# Designing a minibinder against a Marinobacterium histone acetyltransferase

How does a small helical protein settle onto a surface crowded with arginines? Each arginine ends in a positively charged group that is costly to take out of water, yet its long stem and flat tip also offer surfaces to lean on. This site on a histone acetyltransferase from Marinobacterium sets such residues beside a patch of nonpolar side chains, so a binder meets both kinds of chemistry at once.

The target sequence, which may be one domain of the protein: MNELTTDPKQFLAWLYRSIPLTTAMQIERLEYDGRSLELHVPLAPNVNDKGTGFGGSISALATLTGWCMTTLYLREQGLDCDVVIADAHQSYKSPIKEAFFARVRLPDQAACDHLLNRIGERDRGRLDLEIEVLCGEQVAFVMQGRYVAIKR

The starting design, a minibinder of 71 residues: NEIVRILRELVLELAGDDPELVKEALAAVDFYEEDLEIGEAFGREDANEQLLEELLEDLAEIFAEAEERRQ

In silico complex, binder last:
């Protein structure tokens, strides 16, 4: 059994066991290529009282997407870390009226190296990520998230 | 953070007009500030004394190395 898996299907199964609330979002697809990650959800379980995307679900999906990216990146480096979000700035750009997804890419190498060097030196580090939530090609939400990690 | 501000002021005063020493010492204070943020996010403020001790050890080494370069 690989509790530090980076395989998308195994990771999603692990995610549901580890963070049970995420099952309510009904994630249909996790796409991951080692440097970027997308989480895709239907509208229905994530809808507000007006028939559009619920702001709480949108924010939670964005937070989760950056959390997954940070966790998977550290696993690729052979590191088993606890990860939490420490700070976030969020902007709601437009209503979401259909199925949507959050996406994130790793920042430049300098930021990634900072995280790895700090974990190597002091067992703790920080990574700042920009997460977008899209409906089709429309960016409906943007978050600047500050993720922090400590080595287990 | 009042302690971080005081530490930066002390580093600048003690380092004098030595740009390499200033850069290294301020970087150590910046890492301490980052560590305080990480600790808060994980609810580990009880470790803050250890983080300060680590900073003081790092600064002592940085200043000692700068003194050796001058000789």
């Amino acid at each position: 059994m690989n509790e530090l898996t980076t395989d998308p299907k195994q990771f999603l199964a692990w995610l549901y066991r580890s963070i049970p609330l995420t099952t309510a979002m009904q994630i249909e697809r996790l796409e991951y290529d080692g440097r970027s990650l997308e989480l895709h959800v239907p509208l229905a379980p994530n809808v507000n009282d007006k028939g559009t995307g619920f702001g709480g679900s949108i924010s939670a999906l964005a937070t989760l997407t950056g959390w997954c990216m940070t966790t998977l990146y550290l696993r690729e480096q052979g590191l088993d870390c606890d990860v939490v979000i420490a700070d976030a700035h969020q902007s709601y750009k437009s209503p979401i009226k259909e199925a949507f997804f959050a996406r994130v890419r790793l920042p430049d190498q300098a930021a990634c190296d900072h995280l790895l060097n700090r974990i190597g030196e002091r067992d703790r580090g920080r990574l700042d990520l920009e997460i977008e939530v899209l409906c089709g090609e429309q960016v409906a939400f943007v978050m600047q998230g500050r993720y922090v990690a400590i080595k287990r | 953070n009042e302690i971080v501000r005081i530490l930066r002021e002390l580093v600048l005063e003690l380092a004098g007009d030595d740009p390499e020493l200033v850069k290294e010492a301020l970087a150590a204070v910046d890492f301490y500030e980052e560590d305080l943020e990480i600790g808060e996010a994980f609810g580990r403020e009880d470790a803050n004394e250890q983080l300060l001790e680590e900073l003081l050890e790092d600064l002592a080494e940085i200043f000692a190395e700068a003194e050796e370069r001058r000789q």

All structures and effects described here are computed rather than measured, and real binding may differ.

In the starting model, the binder's second helix supplies most of the interface. Its F31 lies against target H114 and R118, while its E34, D35 and E37 form salt bridges among target R118, R124, R126 and R146. Farther along, binder I38, A41 and F42 rest on the target's strands. From the third helix, binder E54 pairs with target R122 and R124, and binder D58 with target R122.

Each mutant carries one replacement in the binder. It is made from, and compared with, the best design so far, called the incumbent, and a replacement is carried forward only if it improves the prediction.

1. Does L51F disrupt the binder's association with the target? No, association is predicted to improve. Binder L51, on the third helix, only grazes target R124, whereas phenylalanine settles against it. The broad ring probably covers more of the arginine than leucine can, and aromatic faces are good partners for positive charge. Binder E54 also gains close contact with target R122. L51F is kept, and this mutant becomes the incumbent.

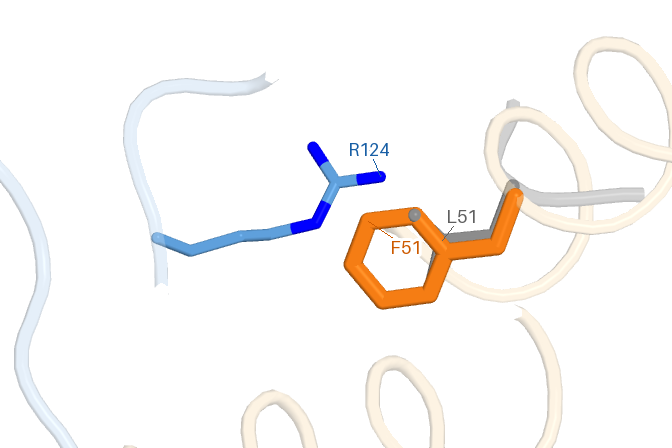
L51F beside target R124, with the old side chain in gray, the new one in orange and the target in blue. Only one of the repeated predictions is pictured each time, with dashes for its possible hydrogen bonds; a bond that most other predictions lack is treated as absent in the text.

2. Might E61R make this a weaker binder of the target? Not weaker, just about equivalent in the prediction. Binder position 61 is on the third helix, and neither glutamate nor arginine keeps in touch with the target from there. That may be why even a reversal of charge matters so little. The incumbent keeps E61.

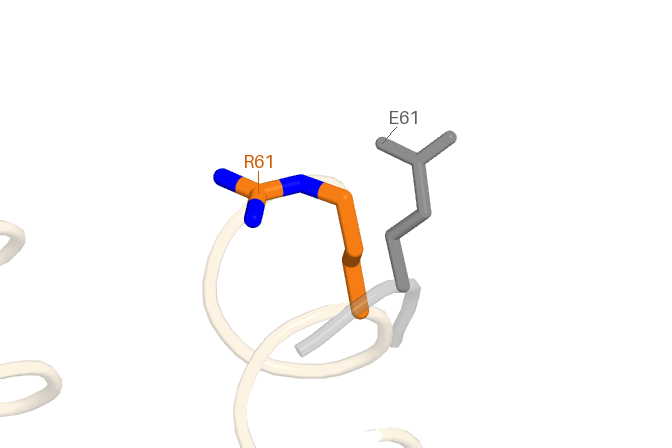
E61R, with no target residue close enough to be drawn.

3. What is the likely effect of R70K? Likely no real change in predicted binding. One positive side chain replaces another near the end of the binder's third helix, and neither has a lasting contact with the target. The replacement is set aside.

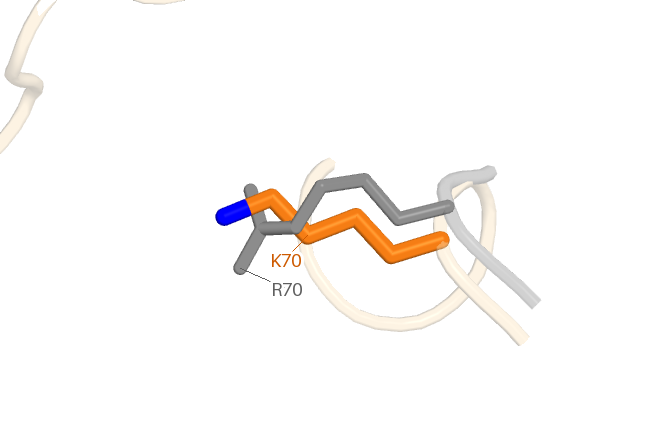
R70K, with no target residue near enough to show.

4. Could E34N boost the binder's affinity for the target? No, it is predicted to reduce binding sharply. On the second helix, binder E34 forms a salt bridge with target R118, hydrogen bonds to target H114 and to the backbone of target R126, and lies against both of the latter residues. Asparagine is shorter and uncharged, so it probably cannot hold this network together. The mutant cannot be placed reliably on the target, which leaves its own contacts unknown. E34 stays.

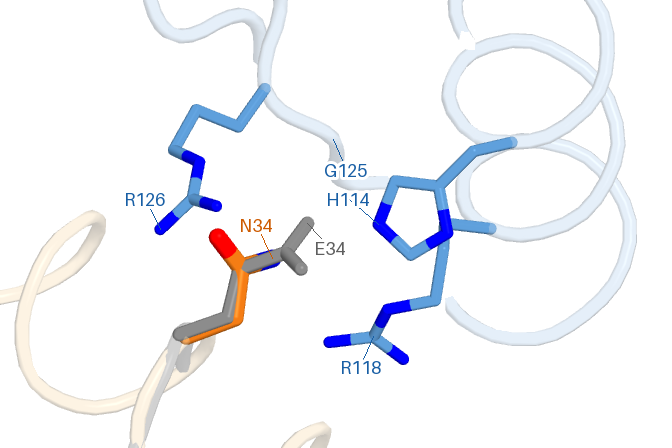
E34N, laid onto the earlier design's pose, with target H114, R118, G125 and R126.

5. Would the D35Y mutant bind the target less well than the incumbent? Yes, it is expected to bind far less well. Binder D35, also on the second helix, pairs its charge with target R118 and R124 and rests against R124. With tyrosine there, the prediction finds no convincing bound arrangement. Lost charge and added bulk are both plausible causes, and this mutant cannot separate them. The aspartate is retained.

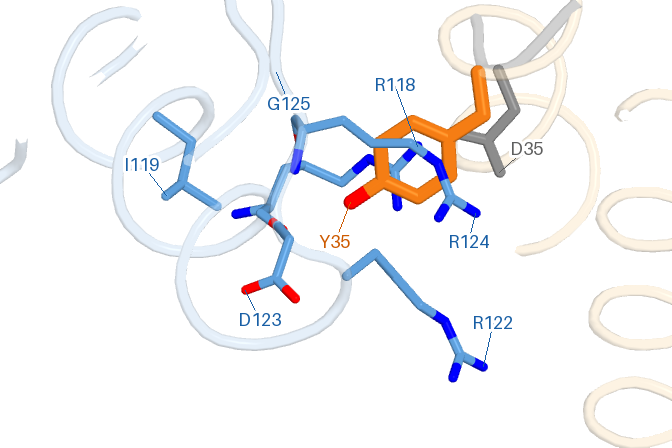
D35Y, laid onto the earlier design's pose, among target residues including R118, R122 and R124.

6. What consequence does E37F have for binding? Predicted binding becomes much weaker. Binder E37 reaches from the second helix to form salt bridges with target R126 and R146. Phenylalanine gives these up and touches target A86 instead, apparently a poor exchange. The effect also spreads along the helix: binder F31 loses its backbone hydrogen bond with target R118, and binder E34 loses its hold on target H114. The incumbent stands.

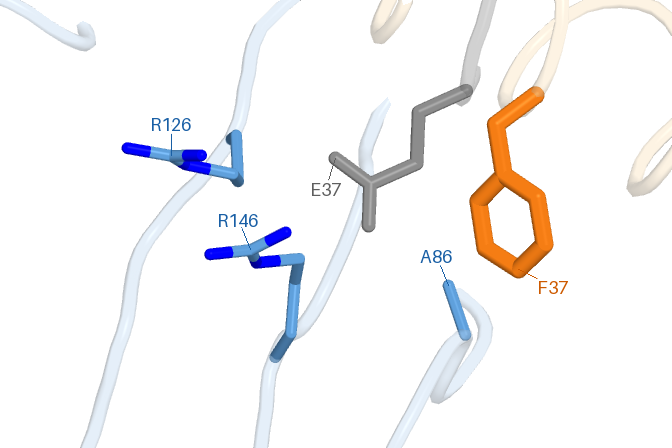
E37F with target A86, R126 and R146.

7. Does E54V disrupt the binder's association with the target? Yes, the modelled association is severely disrupted. Binder E54, on the third helix, lies along target R122 and forms salt bridges with it and with target R124. The short, neutral valine hardly reaches R122. Meanwhile binder D35 leaves target R124 for R122, and binder E37 no longer rests against target R146. This suggests that the glutamate helps organize the surrounding charge pairs as well as making its own. Valine is not kept.

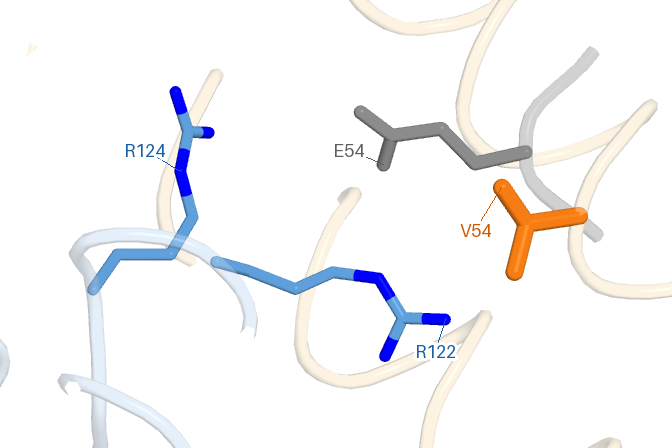
E54V with target R122 and R124.

8. Would A27G make this a weaker binder? No, the two designs are computed to be roughly equivalent. Binder position 27 belongs to the second helix but makes no persistent target contact with either residue. Glycine generally makes a helix less stable, though no such cost is evident here. The incumbent keeps its alanine.

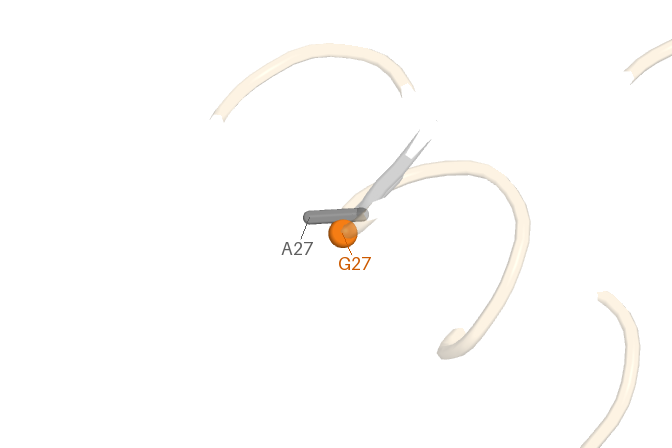
A27G, with no target residue within drawing range.

9. What is the likely effect of E54Y? A loss in binding, according to the prediction. Tyrosine still lies against target R122, but it cannot form the glutamate's salt bridges with target R122 and R124. Binder F51 gains contact with target R122, binder D35 again switches from target R124 to R122, and binder E34 stops resting on target H114. Since both valine and tyrosine fall short, the negative charge appears to matter at position 54, and tyrosine's retained contact may explain its smaller loss. E54 remains.

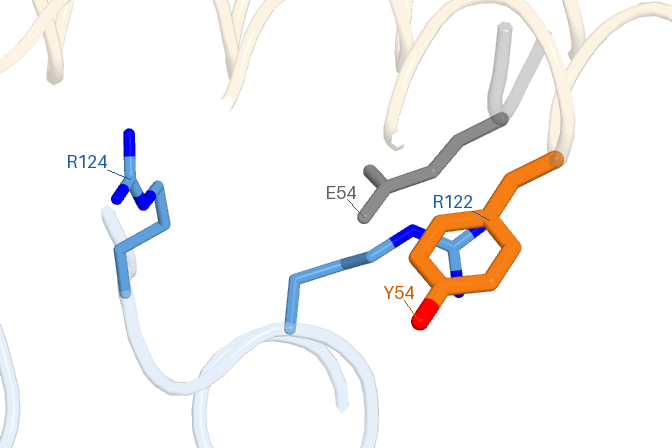
E54Y with target R122 and R124.

10. Could I38P strengthen the binder's hold on the target? No, a large drop in binding is predicted. Binder I38 sits within the second helix, nestled against target R124, G125, V148 and I150. Proline lacks the backbone NH that a helix uses for hydrogen bonding, and it has a very different shape, so it may both distort the helix and spoil the fit. That remains an inference, because no dependable complex emerges for this mutant. The isoleucine stays.

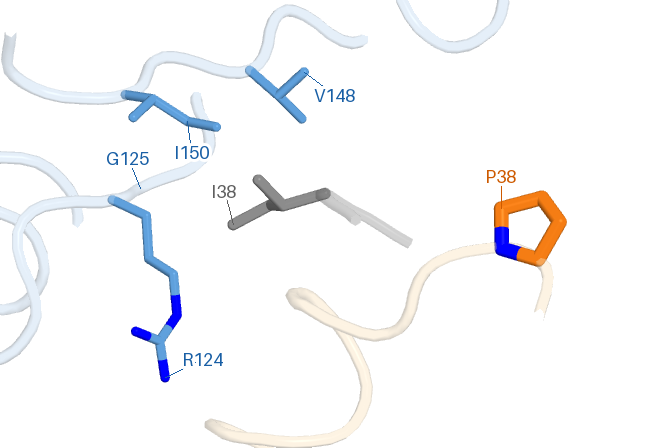
I38P, laid onto the earlier design's pose, with target R124, G125, V148 and I150.

11. Would the V11A mutant bind less well than the incumbent? No, it is expected to bind about as well. Binder position 11 is on the first helix, and neither valine nor the smaller alanine engages the target steadily. Trimming this side chain therefore seems to take nothing from the interface. The incumbent is unchanged.

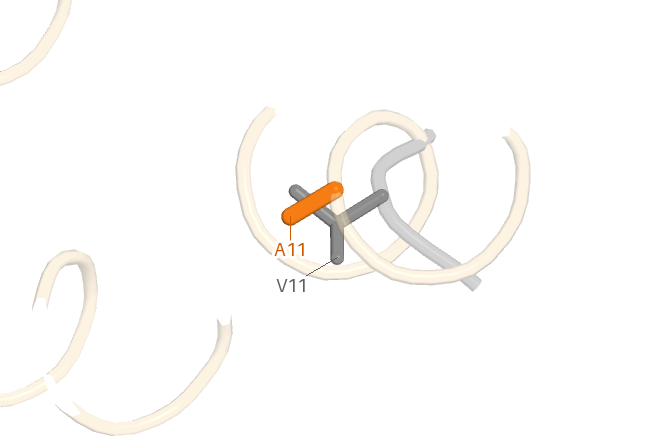
V11A, with no target residue close enough to appear.

12. What consequence does F31N have for binding? Predicted binding becomes stronger. On the second helix, binder F31 leans on target H114 and R118 and makes a backbone hydrogen bond with R118. Asparagine preserves both interactions with R118 but gives up H114, and binder E34 also ceases to lean on that histidine. No new contact explains the gain, though a smaller polar group may suit these charged surroundings better than a nonpolar ring. F31N joins L51F in the new incumbent.

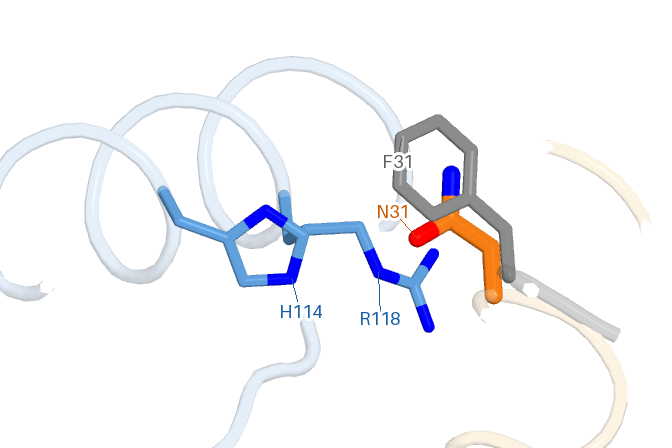
F31N with target H114 and R118.

13. Does Q50K disrupt association with the target? No, the computed association is essentially unaffected. Binder Q50, on the third helix, has no regular target partner, while lysine brings a positive charge near target R124. Like charges repel, but the flexible lysine may stay sufficiently exposed to water to soften the cost. It is not carried forward.

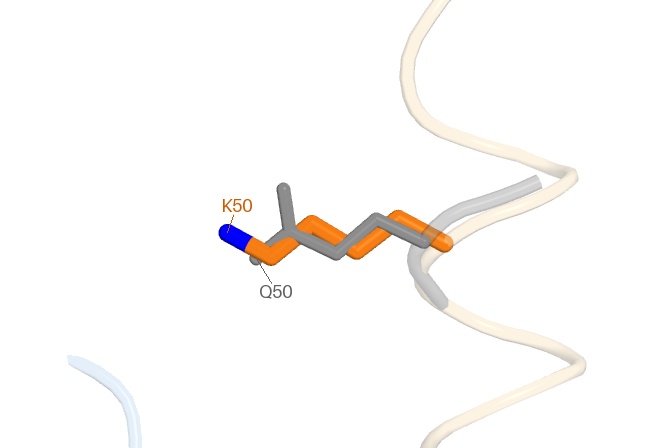
Q50K, with no target residue drawn.

14. Might I38M make this a weaker binder of the target? Yes, a much weaker one in the prediction. Methionine still touches target R124, V148 and I150, but it loses the isoleucine's contact with target G125. Glycine has no side chain, so a compact, branched neighbor can fit close to its backbone, and a longer, more flexible methionine may fill that space poorly. Together with I38P, this suggests that shape matters here as well as nonpolar character. I38 is retained.

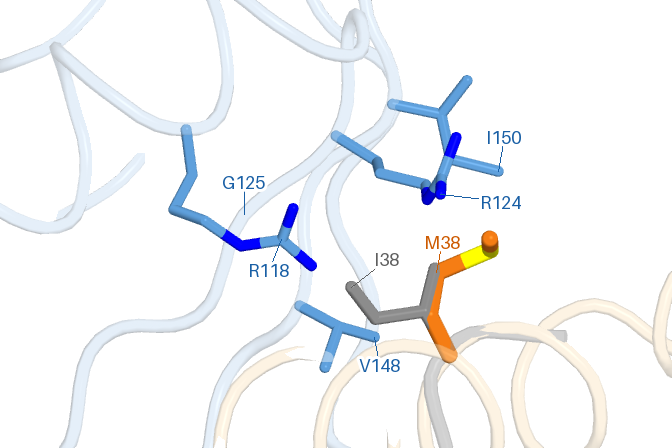
I38M with target R118, R124, G125, V148 and I150.

15. What is the likely effect of Y32F? Little or no change in binding is expected. The replacement removes a hydroxyl group on the binder's second helix. Although position 32 is next to an interface residue, neither ring stays in contact with the target, a reminder that consecutive side chains on a helix point in different directions. The tyrosine stays.

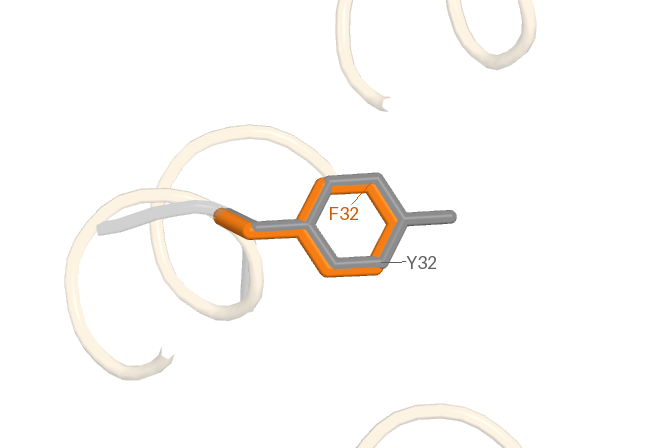
Y32F, with no target residue near enough to be drawn.

16. Could E2R boost affinity for the target? No, predicted binding stays about level. The replacement makes the binder more positive, but position 2, at the start of its first helix, finds no stable target partner with either charge. As with E61R, charge outside the interface seems to count for little. The incumbent stands.

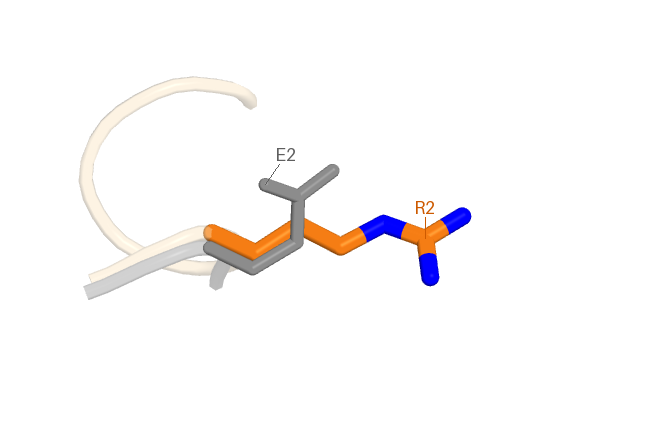
E2R, with no target residue close enough to show.

17. Would the N31S mutant bind less well than the incumbent? Yes, it is predicted to bind less well. Binder N31 rests against target R118 and makes a backbone hydrogen bond with it, whereas serine loses that bond and only brushes the arginine. Being small and polar is evidently not enough. Taken together, phenylalanine, asparagine and serine suggest that this position favors a polar side chain large enough to stay against R118. N31 is kept.

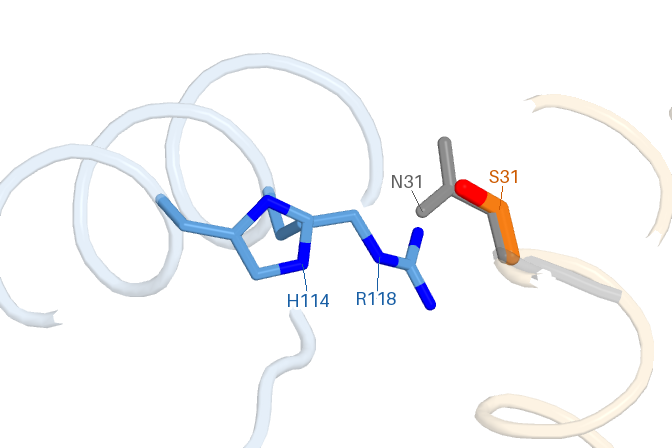
N31S with target H114 and R118.

18. What consequence does I3D have for binding? Practically none in the model. Binder position 3, on the first helix, has no sustained target contact as isoleucine or as aspartate. Elsewhere, binder F42 loses its contact with target V83, without an evident penalty. The replacement is dropped.

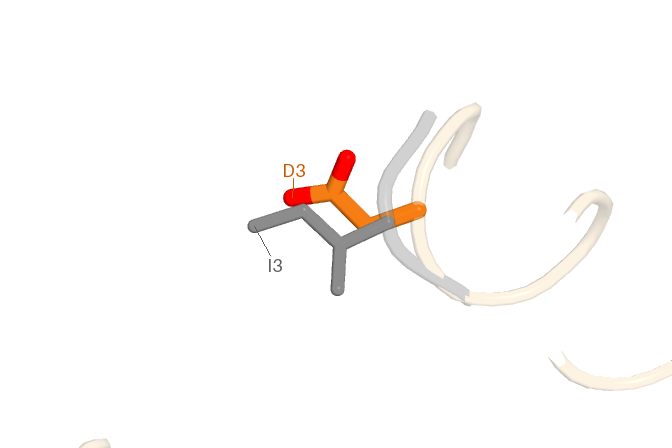
I3D, with no target residue within drawing range.

19. Does A60L disrupt the binder's association with the target? No, association is predicted to be much the same. Leucine adds nonpolar bulk to the binder's third helix, but like the alanine before it, it forms no lasting contact with the target. The incumbent keeps A60.

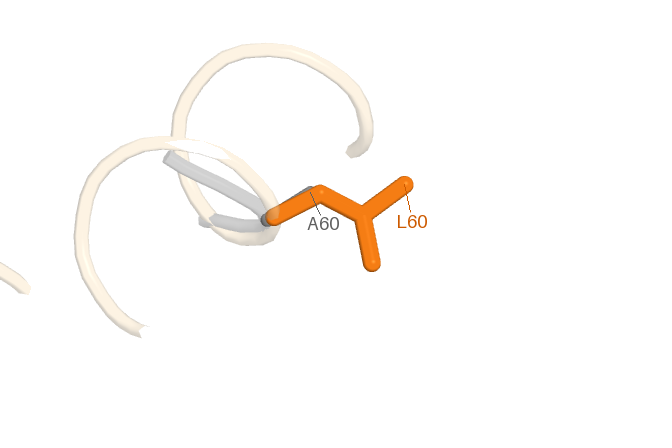
A60L, with no target residue near enough to appear.

The best design overall is mutant 12, which carries L51F and F31N. It is predicted to bind far better than the starting design, and its interface is modelled with confidence.

Its sequence: NEIVRILRELVLELAGDDPELVKEALAAVDNYEEDLEIGEAFGREDANEQFLEELLEDLAEIFAEAEERRQ

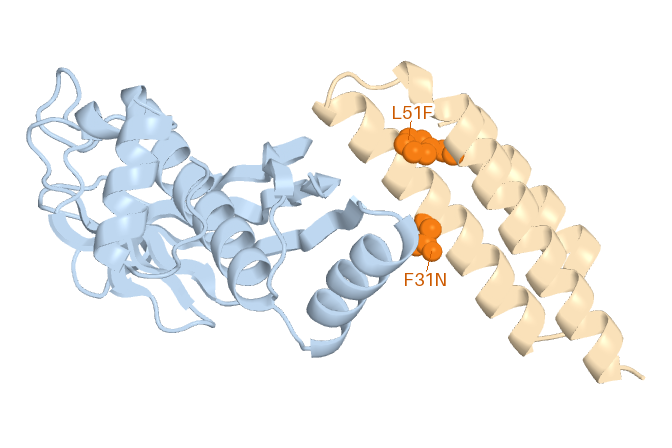
The whole final complex, with the target in pale blue, the binder in pale orange and the side chains changed by F31N and L51F as orange spheres.

What does this target want from a binder? The predictions favor acidic side chains placed to meet its arginines: binder E34 with target R118 and the nearby H114, binder D35 with target R118 and R124, binder E37 with target R126 and R146, and binder E54 with target R122 and R124. Every uncharged replacement tried at these positions weakens predicted binding. Binder D58 also pairs with target R122, though its contribution is untested.

Beside these charges, the predictions favor a closely fitted isoleucine at binder position 38, against target R124, G125, V148 and I150. Binder A41 and F42 extend the nonpolar contact across the target's strands, but neither is varied here. An aromatic ring at binder position 51 suits target R124, and asparagine at binder position 31 does better beside target R118 than either phenylalanine or serine.

The predictions argue against trading the interface salt bridges for nonpolar contact, putting proline or methionine at position 38, or shrinking position 31 until it slips off its arginine. Replacements at binder positions that do not touch the target, even reversals of charge, leave predicted binding about where it is.